User: One lysine of the transcriptional repressor DicA sits ringed by side chains from my 92-residue minibinder. What holds the two proteins together?

Target: MDAIDRLFALVDEKYREQKDFAAEIGVSPSKVSQWKKRTSMSYTKYLPQIAAALGTTAEYILTGKEEKSPAPEGAGLTQEFARIFDQLSPQAQNEIIAEMLKRRRQEP

Starting binder: SDEEERERRKEELSKRLKNTISGMKEFLEEAGLSEEDAESLRKIIAALEEVLKGLNEDDDIDLDQIEAVLQIYIKMYQRFLYPFFRDFFKNN

The predicted pose of the binder on its target:
């Protein structure tokens, strides 16, 4: 069962006609038909609207998995690091992650 | 001009998407994720690659929509990153 199968199972459950779903998320019915036929992958850019309309998550649509269990209450350092990390550019984030991965590999 | 500003914004978004995808791919390859998590992240990466392809191929694309959806993909990625951060600092 792939992402399109999950998407349209939910659409068919909630909407009588696909055009009603299309109208709710602000796309043409033709675009929704193309997703169903797998001739367009553009649903990937509409995931916020799709998930909201269907009462689910983008992660469930893409992966078929429920959201992971919350992490245990962690150290405040981890939470503060994450807060700062999330404010950085993608390039800076990548450099930091690469350095963390390097250091982990160097710990025999 | 408005056209030049749109092209600049499109190039900036394309760069942000490419950098995000590149980071996700390196993390996927090096982080030692479980097979279940690796499979999930691969699907997320593939979907974000389709967003990038659409940005490059569609002259009528809504750049605000792309920016908003990029934040959703970043949130999904964070669900893999935060456990890695926790484990990293637990061991250091």
């Amino acid at each position: 069962m792939d992402a399109i199968d999950r998407l349209f199972a939910l659409v068919d459950e909630k909407y009588r006609e696909q055009k009603d779903f299309a109208a709710e998320i602000g796309v043409s019915p033709s675009k929704v038909s193309q997703w169903k036929k797998r001739t367009s992958m553009s649903y990937t850019k509409y995931l916020p609207q799709i998930a909201a309309a269907l009462g689910t998550t983008a992660e469930y649509i893409l992966t078929g998995k429920e959201e992971k269990s919350p992490a245990p209450e962690g150290a405040g350092l981890t939470q503060e690091f994450a807060r700062i990390f999330d404010q950085l550019s993608p390039q800076a984030q990548n450099e930091i992650i690469a350095e963390m991965l390097k250091r982990r590999r160097q710990e025999p | 001009s408005d056209e030049e500003e749109r092209e600049r914004r499109k190039e900036e978004l394309s760069k942000r998407l490419k950098n995000t995808i590149s980071g996700m791919k390196e993390f996927l390859e090096e982080a030692g994720l479980s097979e279940e998590d690796a499979e999930s992240l691969r699907k997320i990466i593939a979907a974000l690659e389709e967003v990038l392809k659409g940005l490059n191929e569609d002259d009528d694309i809504d750049l605000d929509q792309i920016e908003a959806v990029l934040q959703i993909y970043i949130k999904m990625y964070q669900r893999f990153l935060y456990p890695f951060f926790r484990d990293f600092f637990k061991n250091n």

Reply: That is DicA's Lys45. The binder's second helix runs past it and target Thr44, Leu62 and Thr63. The third extends from there to a nonpolar target patch around Phe81, Phe85, Ile97 and Met100, while the first meets target Asn94, Leu101 and Arg105. Every structure and outcome here comes from computation, with nothing measured in an experiment. Each step applies its changes to the running best.

User: What do E36N and A47P do?

Reply: The predicted effect is neutral, so neither is kept. Binder Asn36 hydrogen-bonds to target Lys65 in place of a salt bridge, and Pro47 rests against DicA's Thr44 and Leu62 as alanine does.

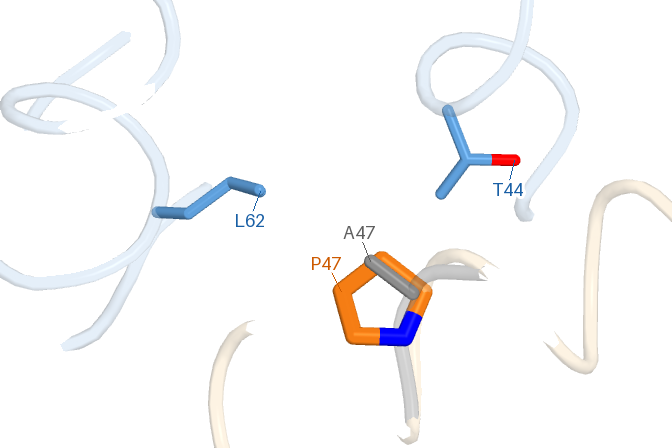
A47P beside target Thr44 and Leu62, with the old side chain gray, the new one orange and target residues blue. The close-ups each come from a single predicted structure, whose polar contacts are dashed; only those that persist from model to model count as bonds in the text.

User: And Y77L with F88Y?

Reply: This pair is computed to be strongly unfavorable. Binder position 77 gives up a faint contact with target Ile97, and Tyr88 loses phenylalanine's hold on target Met100 and Arg103. The added hydroxyl may suit that spot poorly, though neither change is tested alone.

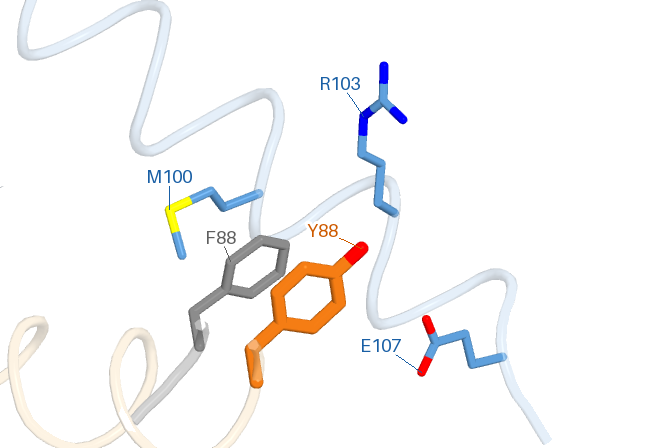
F88Y with target Met100, Arg103 and Glu107.

User: What about E30L and L81D?

Reply: They are predicted to weaken binding greatly, and the binder cannot be placed reliably. In the running best, Glu30 pairs with target Arg105, and Leu81 nestles against target Phe85 and Ile97. Burying aspartate's charge against those nonpolar side chains is plausibly costly.

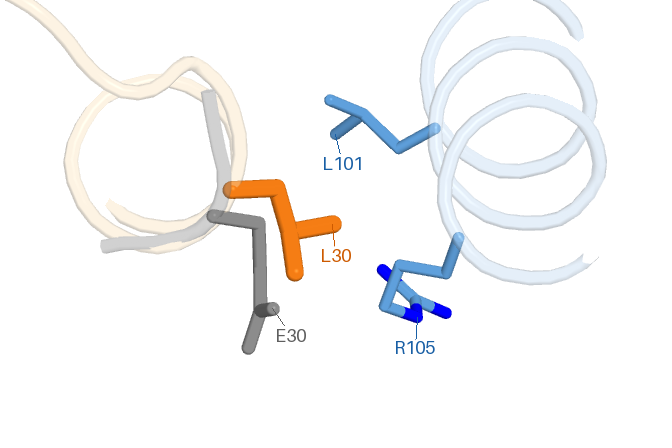
E30L, laid onto the earlier design's pose, near target Leu101 and Arg105.

User: How do R79Y and F88L fare?

Reply: They come out far behind in the prediction. Binder Tyr79 still touches target Glu59 and Glu67 but cannot form arginine's salt bridges with them. The smaller Leu88 loses target Met100 and Arg103. Either loss could matter.

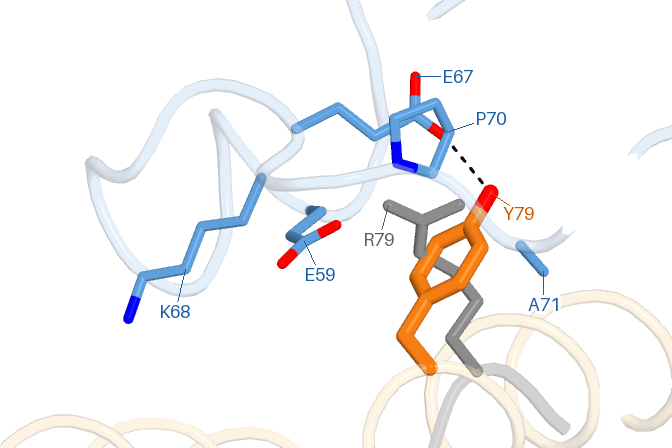
R79Y among target Glu59, Glu67, Lys68 and Pro70.

User: What happens with E50K and L81E?

Reply: Expect a sharp reduction in predicted affinity, with no dependable bound arrangement. Lysine reverses the binder's charge beside target Met41 and Thr44, while position 81 again offers an acid to target Phe85 and Ile97. That fits a need for a nonpolar residue at 81, without proving it.

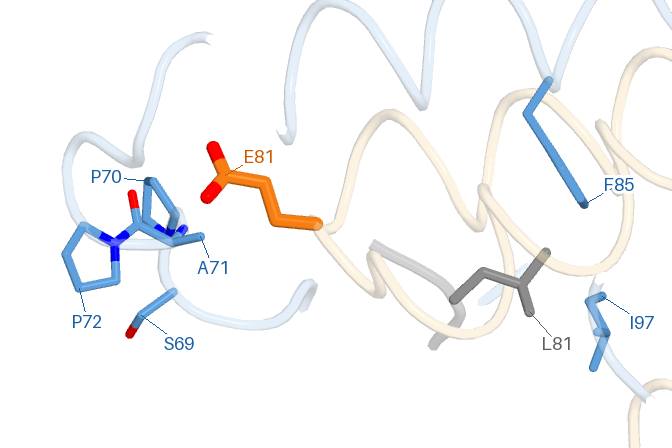
L81E, superimposed on the earlier design's pose, near target Phe85 and Ile97.

User: And I44V with Y73R?

Reply: The predicted effect is strongly negative, and the binder's placement becomes uncertain. In the running best, Ile44 touches target Thr63, while Tyr73 hydrogen-bonds to the backbone of target Thr44 and lies against DicA's Leu47 and Leu62. A charged arginine probably fits badly beside those leucines, and valine has less reach than isoleucine.

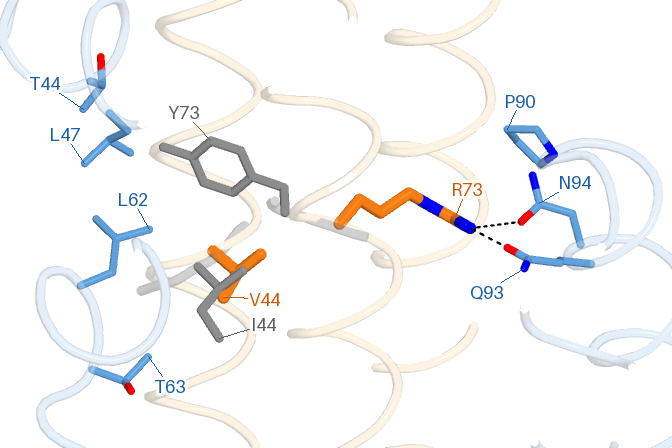
Y73R and I44V with target Thr44, Leu47, Leu62 and Thr63.

User: What do E30D and V69I give?

Reply: They are computed to be very unfavorable. Binder Asp30 keeps target Leu101 and Arg105 and adds a backbone hydrogen bond to Arg104. Binder Ile69 keeps target Pro48 but loses Lys45. These modest shifts do not explain so large a drop.

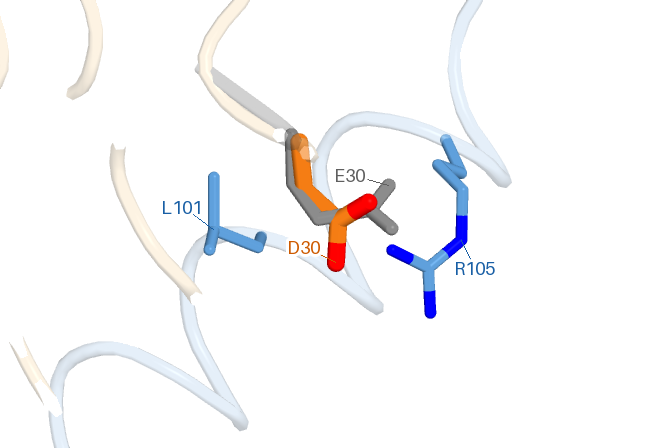
E30D beside target Leu101 and Arg105.

User: How about N19E and A68V?

Reply: They come out level in the prediction, so the starting design remains the running best. Binder Glu19 retains the backbone hydrogen bond to target Asn94 and gains Gln91, and Val68 just grazes target Pro48. Elsewhere, binder Glu36 loses its salt bridge, perhaps offsetting the gains.

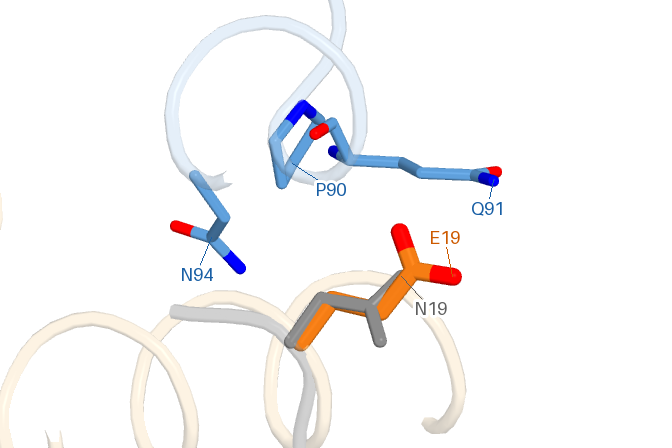
N19E with target Pro90, Gln91 and Asn94.

User: And K10R with T20Y?

Reply: This step is predicted to strengthen binding, and both changes enter the running best. Where threonine only brushes target Pro90, binder Tyr20 lies against it and hydrogen-bonds to target Gln93. Binder Asn19 now meets that proline too. Aromatic rings pack well on proline, a plausible explanation since position 10 has no stable contact before or after, but the two changes are never separated.

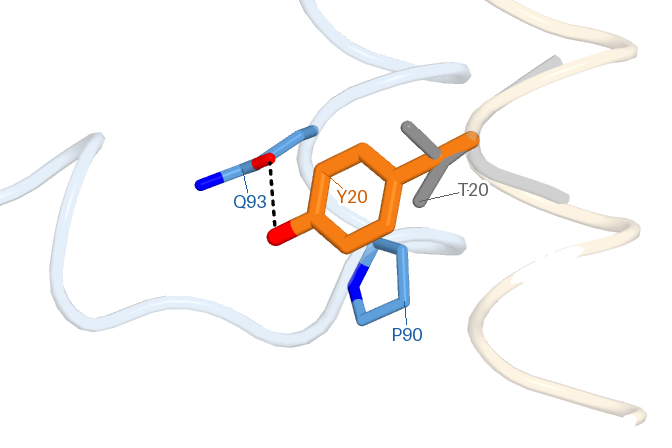
T20Y beside target Pro90 and Gln93.

User: What about N19Q and D87W?

Reply: Predicted binding is essentially unchanged, and neither is kept. Binder Gln19 repeats asparagine's contacts with target Pro90 and Asn94. Trp87 newly reaches target Arg104, while binder Phe27 loses target Ile97.

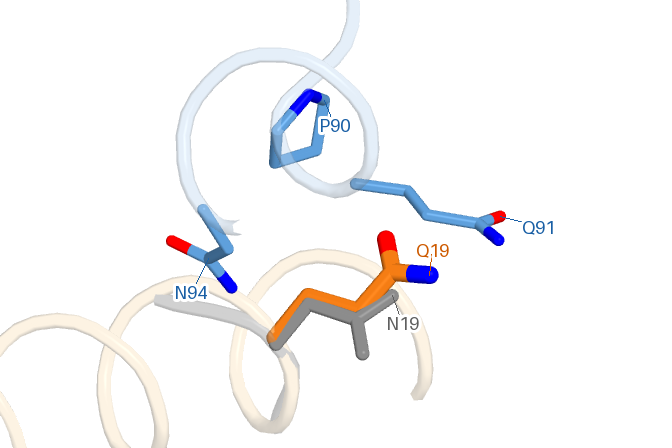
N19Q with target Pro90, Gln91 and Asn94.

User: And N19Q with E30G?

Reply: The computed effect is neutral, so the running best stands. Gln19 behaves as before. Binder Gly30 keeps a backbone hydrogen bond to target Arg104 but sheds the Leu101 contact and Arg105 salt bridge, suggesting that the glutamate side chain is dispensable.

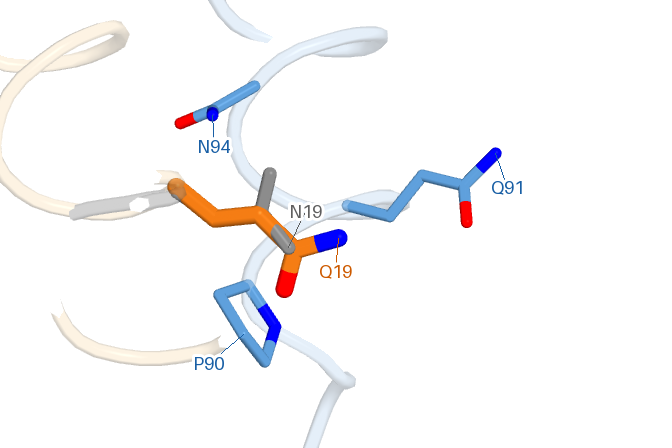
N19Q near target Pro90, Gln91 and Asn94.

User: What do E26L and E30G do?

Reply: They are expected to leave affinity about where it is, and are not carried forward. Binder Leu26 settles against target Ala98 and Leu101, where glutamate only skims Ala98. Meanwhile Gly30 makes little contact, and binder Tyr20 loses its hydrogen bond, so gains and losses may cancel.

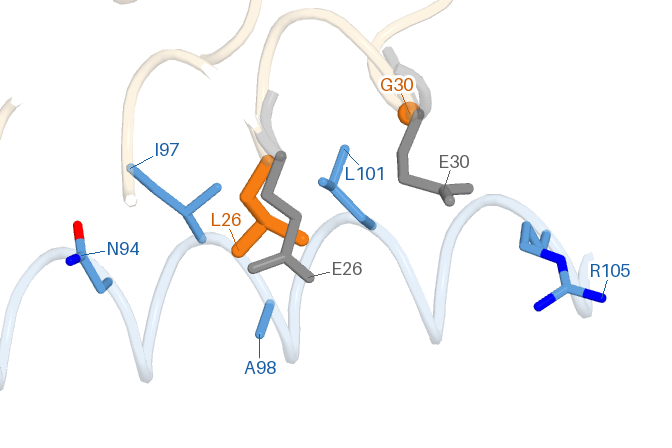
E30G and E26L with target Ala98, Leu101 and Arg105.

User: How do N19Q and D60E fare?

Reply: The prediction is roughly a tie, leaving the running best in place. Gln19 preserves the existing contacts, and binder loop position 60 has no lasting target partner with either acid. Tyr20 again loses its hydrogen bond to target Gln93.

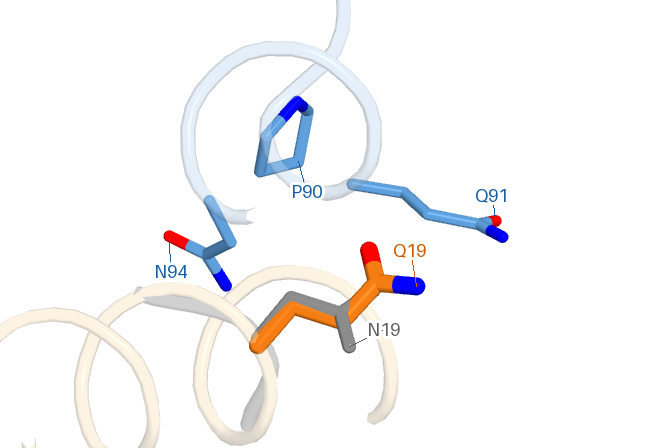
N19Q alongside target Pro90, Gln91 and Asn94.

User: What happens with E50W and Y73M?

Reply: They are predicted to weaken binding substantially. Binder Trp50 keeps target Met41 but trades Thr44 for Ser42. Met73 retains only target Leu62, losing Leu47 and the hydrogen bond to Thr44's backbone. Methionine has neither tyrosine's ring nor its hydroxyl, which may be part of the cost.

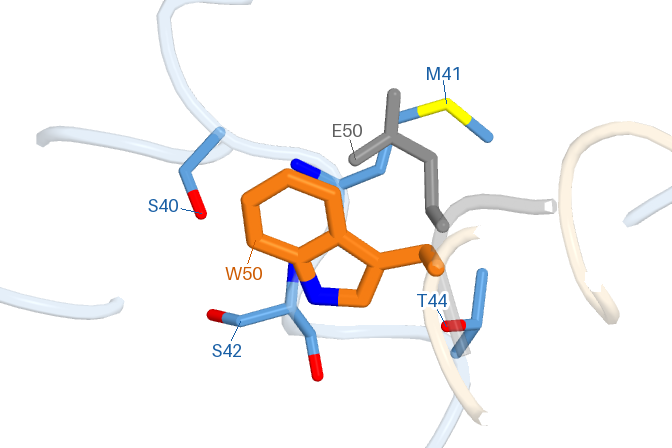
E50W among target Met41, Ser42 and Thr44.

User: And N19V with E50K?

Reply: This pair falls far behind in the prediction. Binder Val19 keeps asparagine's contacts and adds target Gln91, while Lys50 holds target Met41 but loses Thr44. Every step replacing Glu50 fares badly, hinting that glutamate suits this spot, though another change always accompanies it.

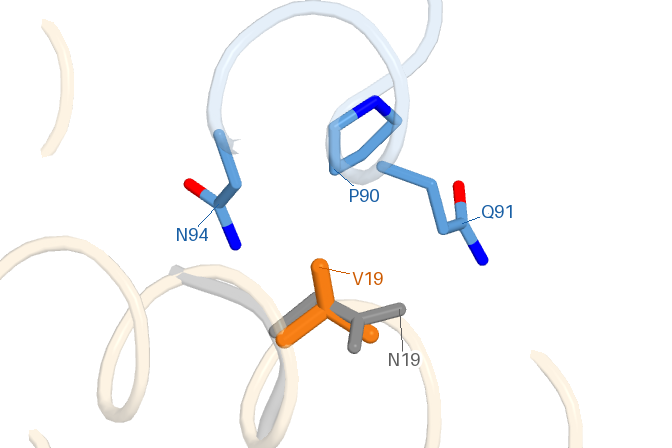
N19V with target Pro90, Gln91 and Asn94.

User: What about I44Y and F89N?

Reply: They are expected to reduce affinity greatly. Binder Tyr44 hardly reaches target Thr63, which isoleucine sits against. Asn89 hydrogen-bonds to target Thr78 but gives up phenylalanine's packing there and on target Phe81. Excess bulk at 44 and lost nonpolar surface at 89 could both contribute.

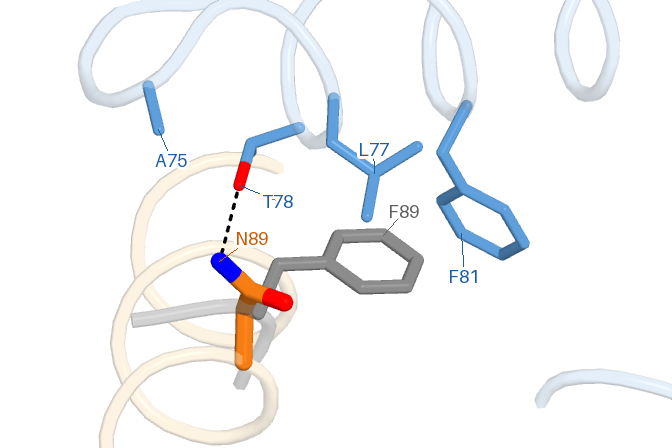
F89N beside target Leu77, Thr78 and Phe81.

User: And N19Q with G54D?

Reply: The predicted effect is positive, and both changes join the running best. Gln19 keeps the same contacts. Binder Asp54 forms a salt bridge with target Lys45 where glycine has no stable contact, and binder Gln65 now also leans on that lysine. Since N19Q appears in three neutral steps, the new charge pair is a reasonable explanation, though G54D is never tested alone.

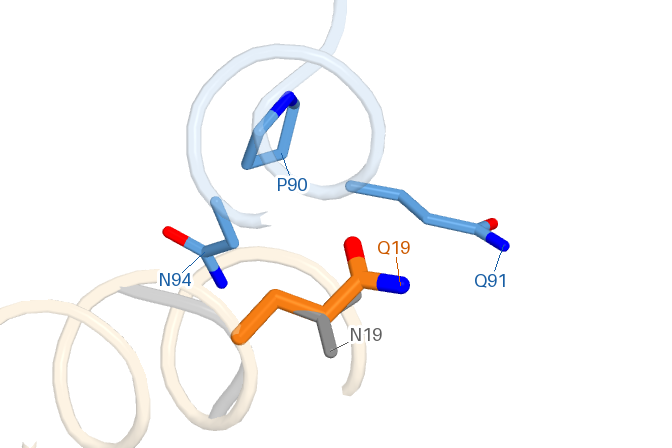
N19Q next to target Pro90, Gln91 and Asn94.

User: Which design is best overall?

Reply: The one carrying K10R, N19Q, T20Y and G54D, which comes out ahead of the start in the prediction and has a confidently modelled interface: SDEEERERRREELSKRLKQYISGMKEFLEEAGLSEEDAESLRKIIAALEEVLKDLNEDDDIDLDQIEAVLQIYIKMYQRFLYPFFRDFFKNN

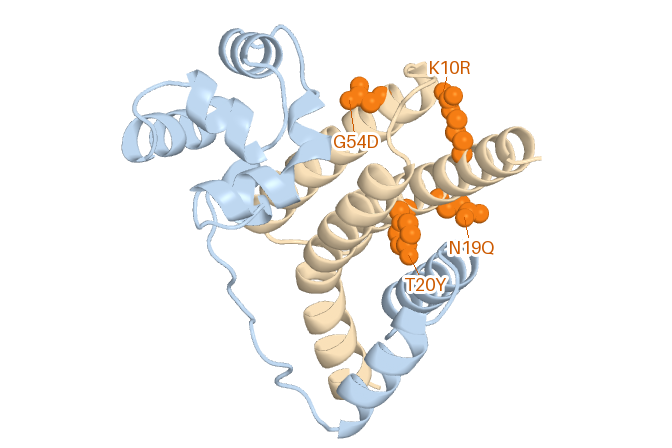
The whole final complex, with DicA pale blue, the binder pale orange and side chains that differ from the start as orange spheres.

User: What does DicA want from a binder?

Reply: Because changes come in pairs, the lessons for single positions are inferences. The predictions favor a third helix with nonpolar Leu81, Phe88 and Phe89 against the target patch of Phe81, Phe85, Ile97 and Met100. Binder Tyr82, Phe84 and Phe85 also line this face but are untested. On the same helix, Tyr73 supplies both a ring and a hydrogen bond, and Arg79 a positive charge for target Glu59.

They also favor an acid at binder position 54 facing target Lys45, tyrosine at 20 against target Pro90, and keeping binder Ile44, Glu50 and Val69. Binder position 19 accepts several polar side chains, and 30 tolerates glycine, while extra packing from 26 or 87 brings no evident gain. The predictions argue against acids at binder position 81, arginine or methionine at 73, lysine or tryptophan at 50, and smaller or more polar replacements for the phenylalanines at 88 and 89.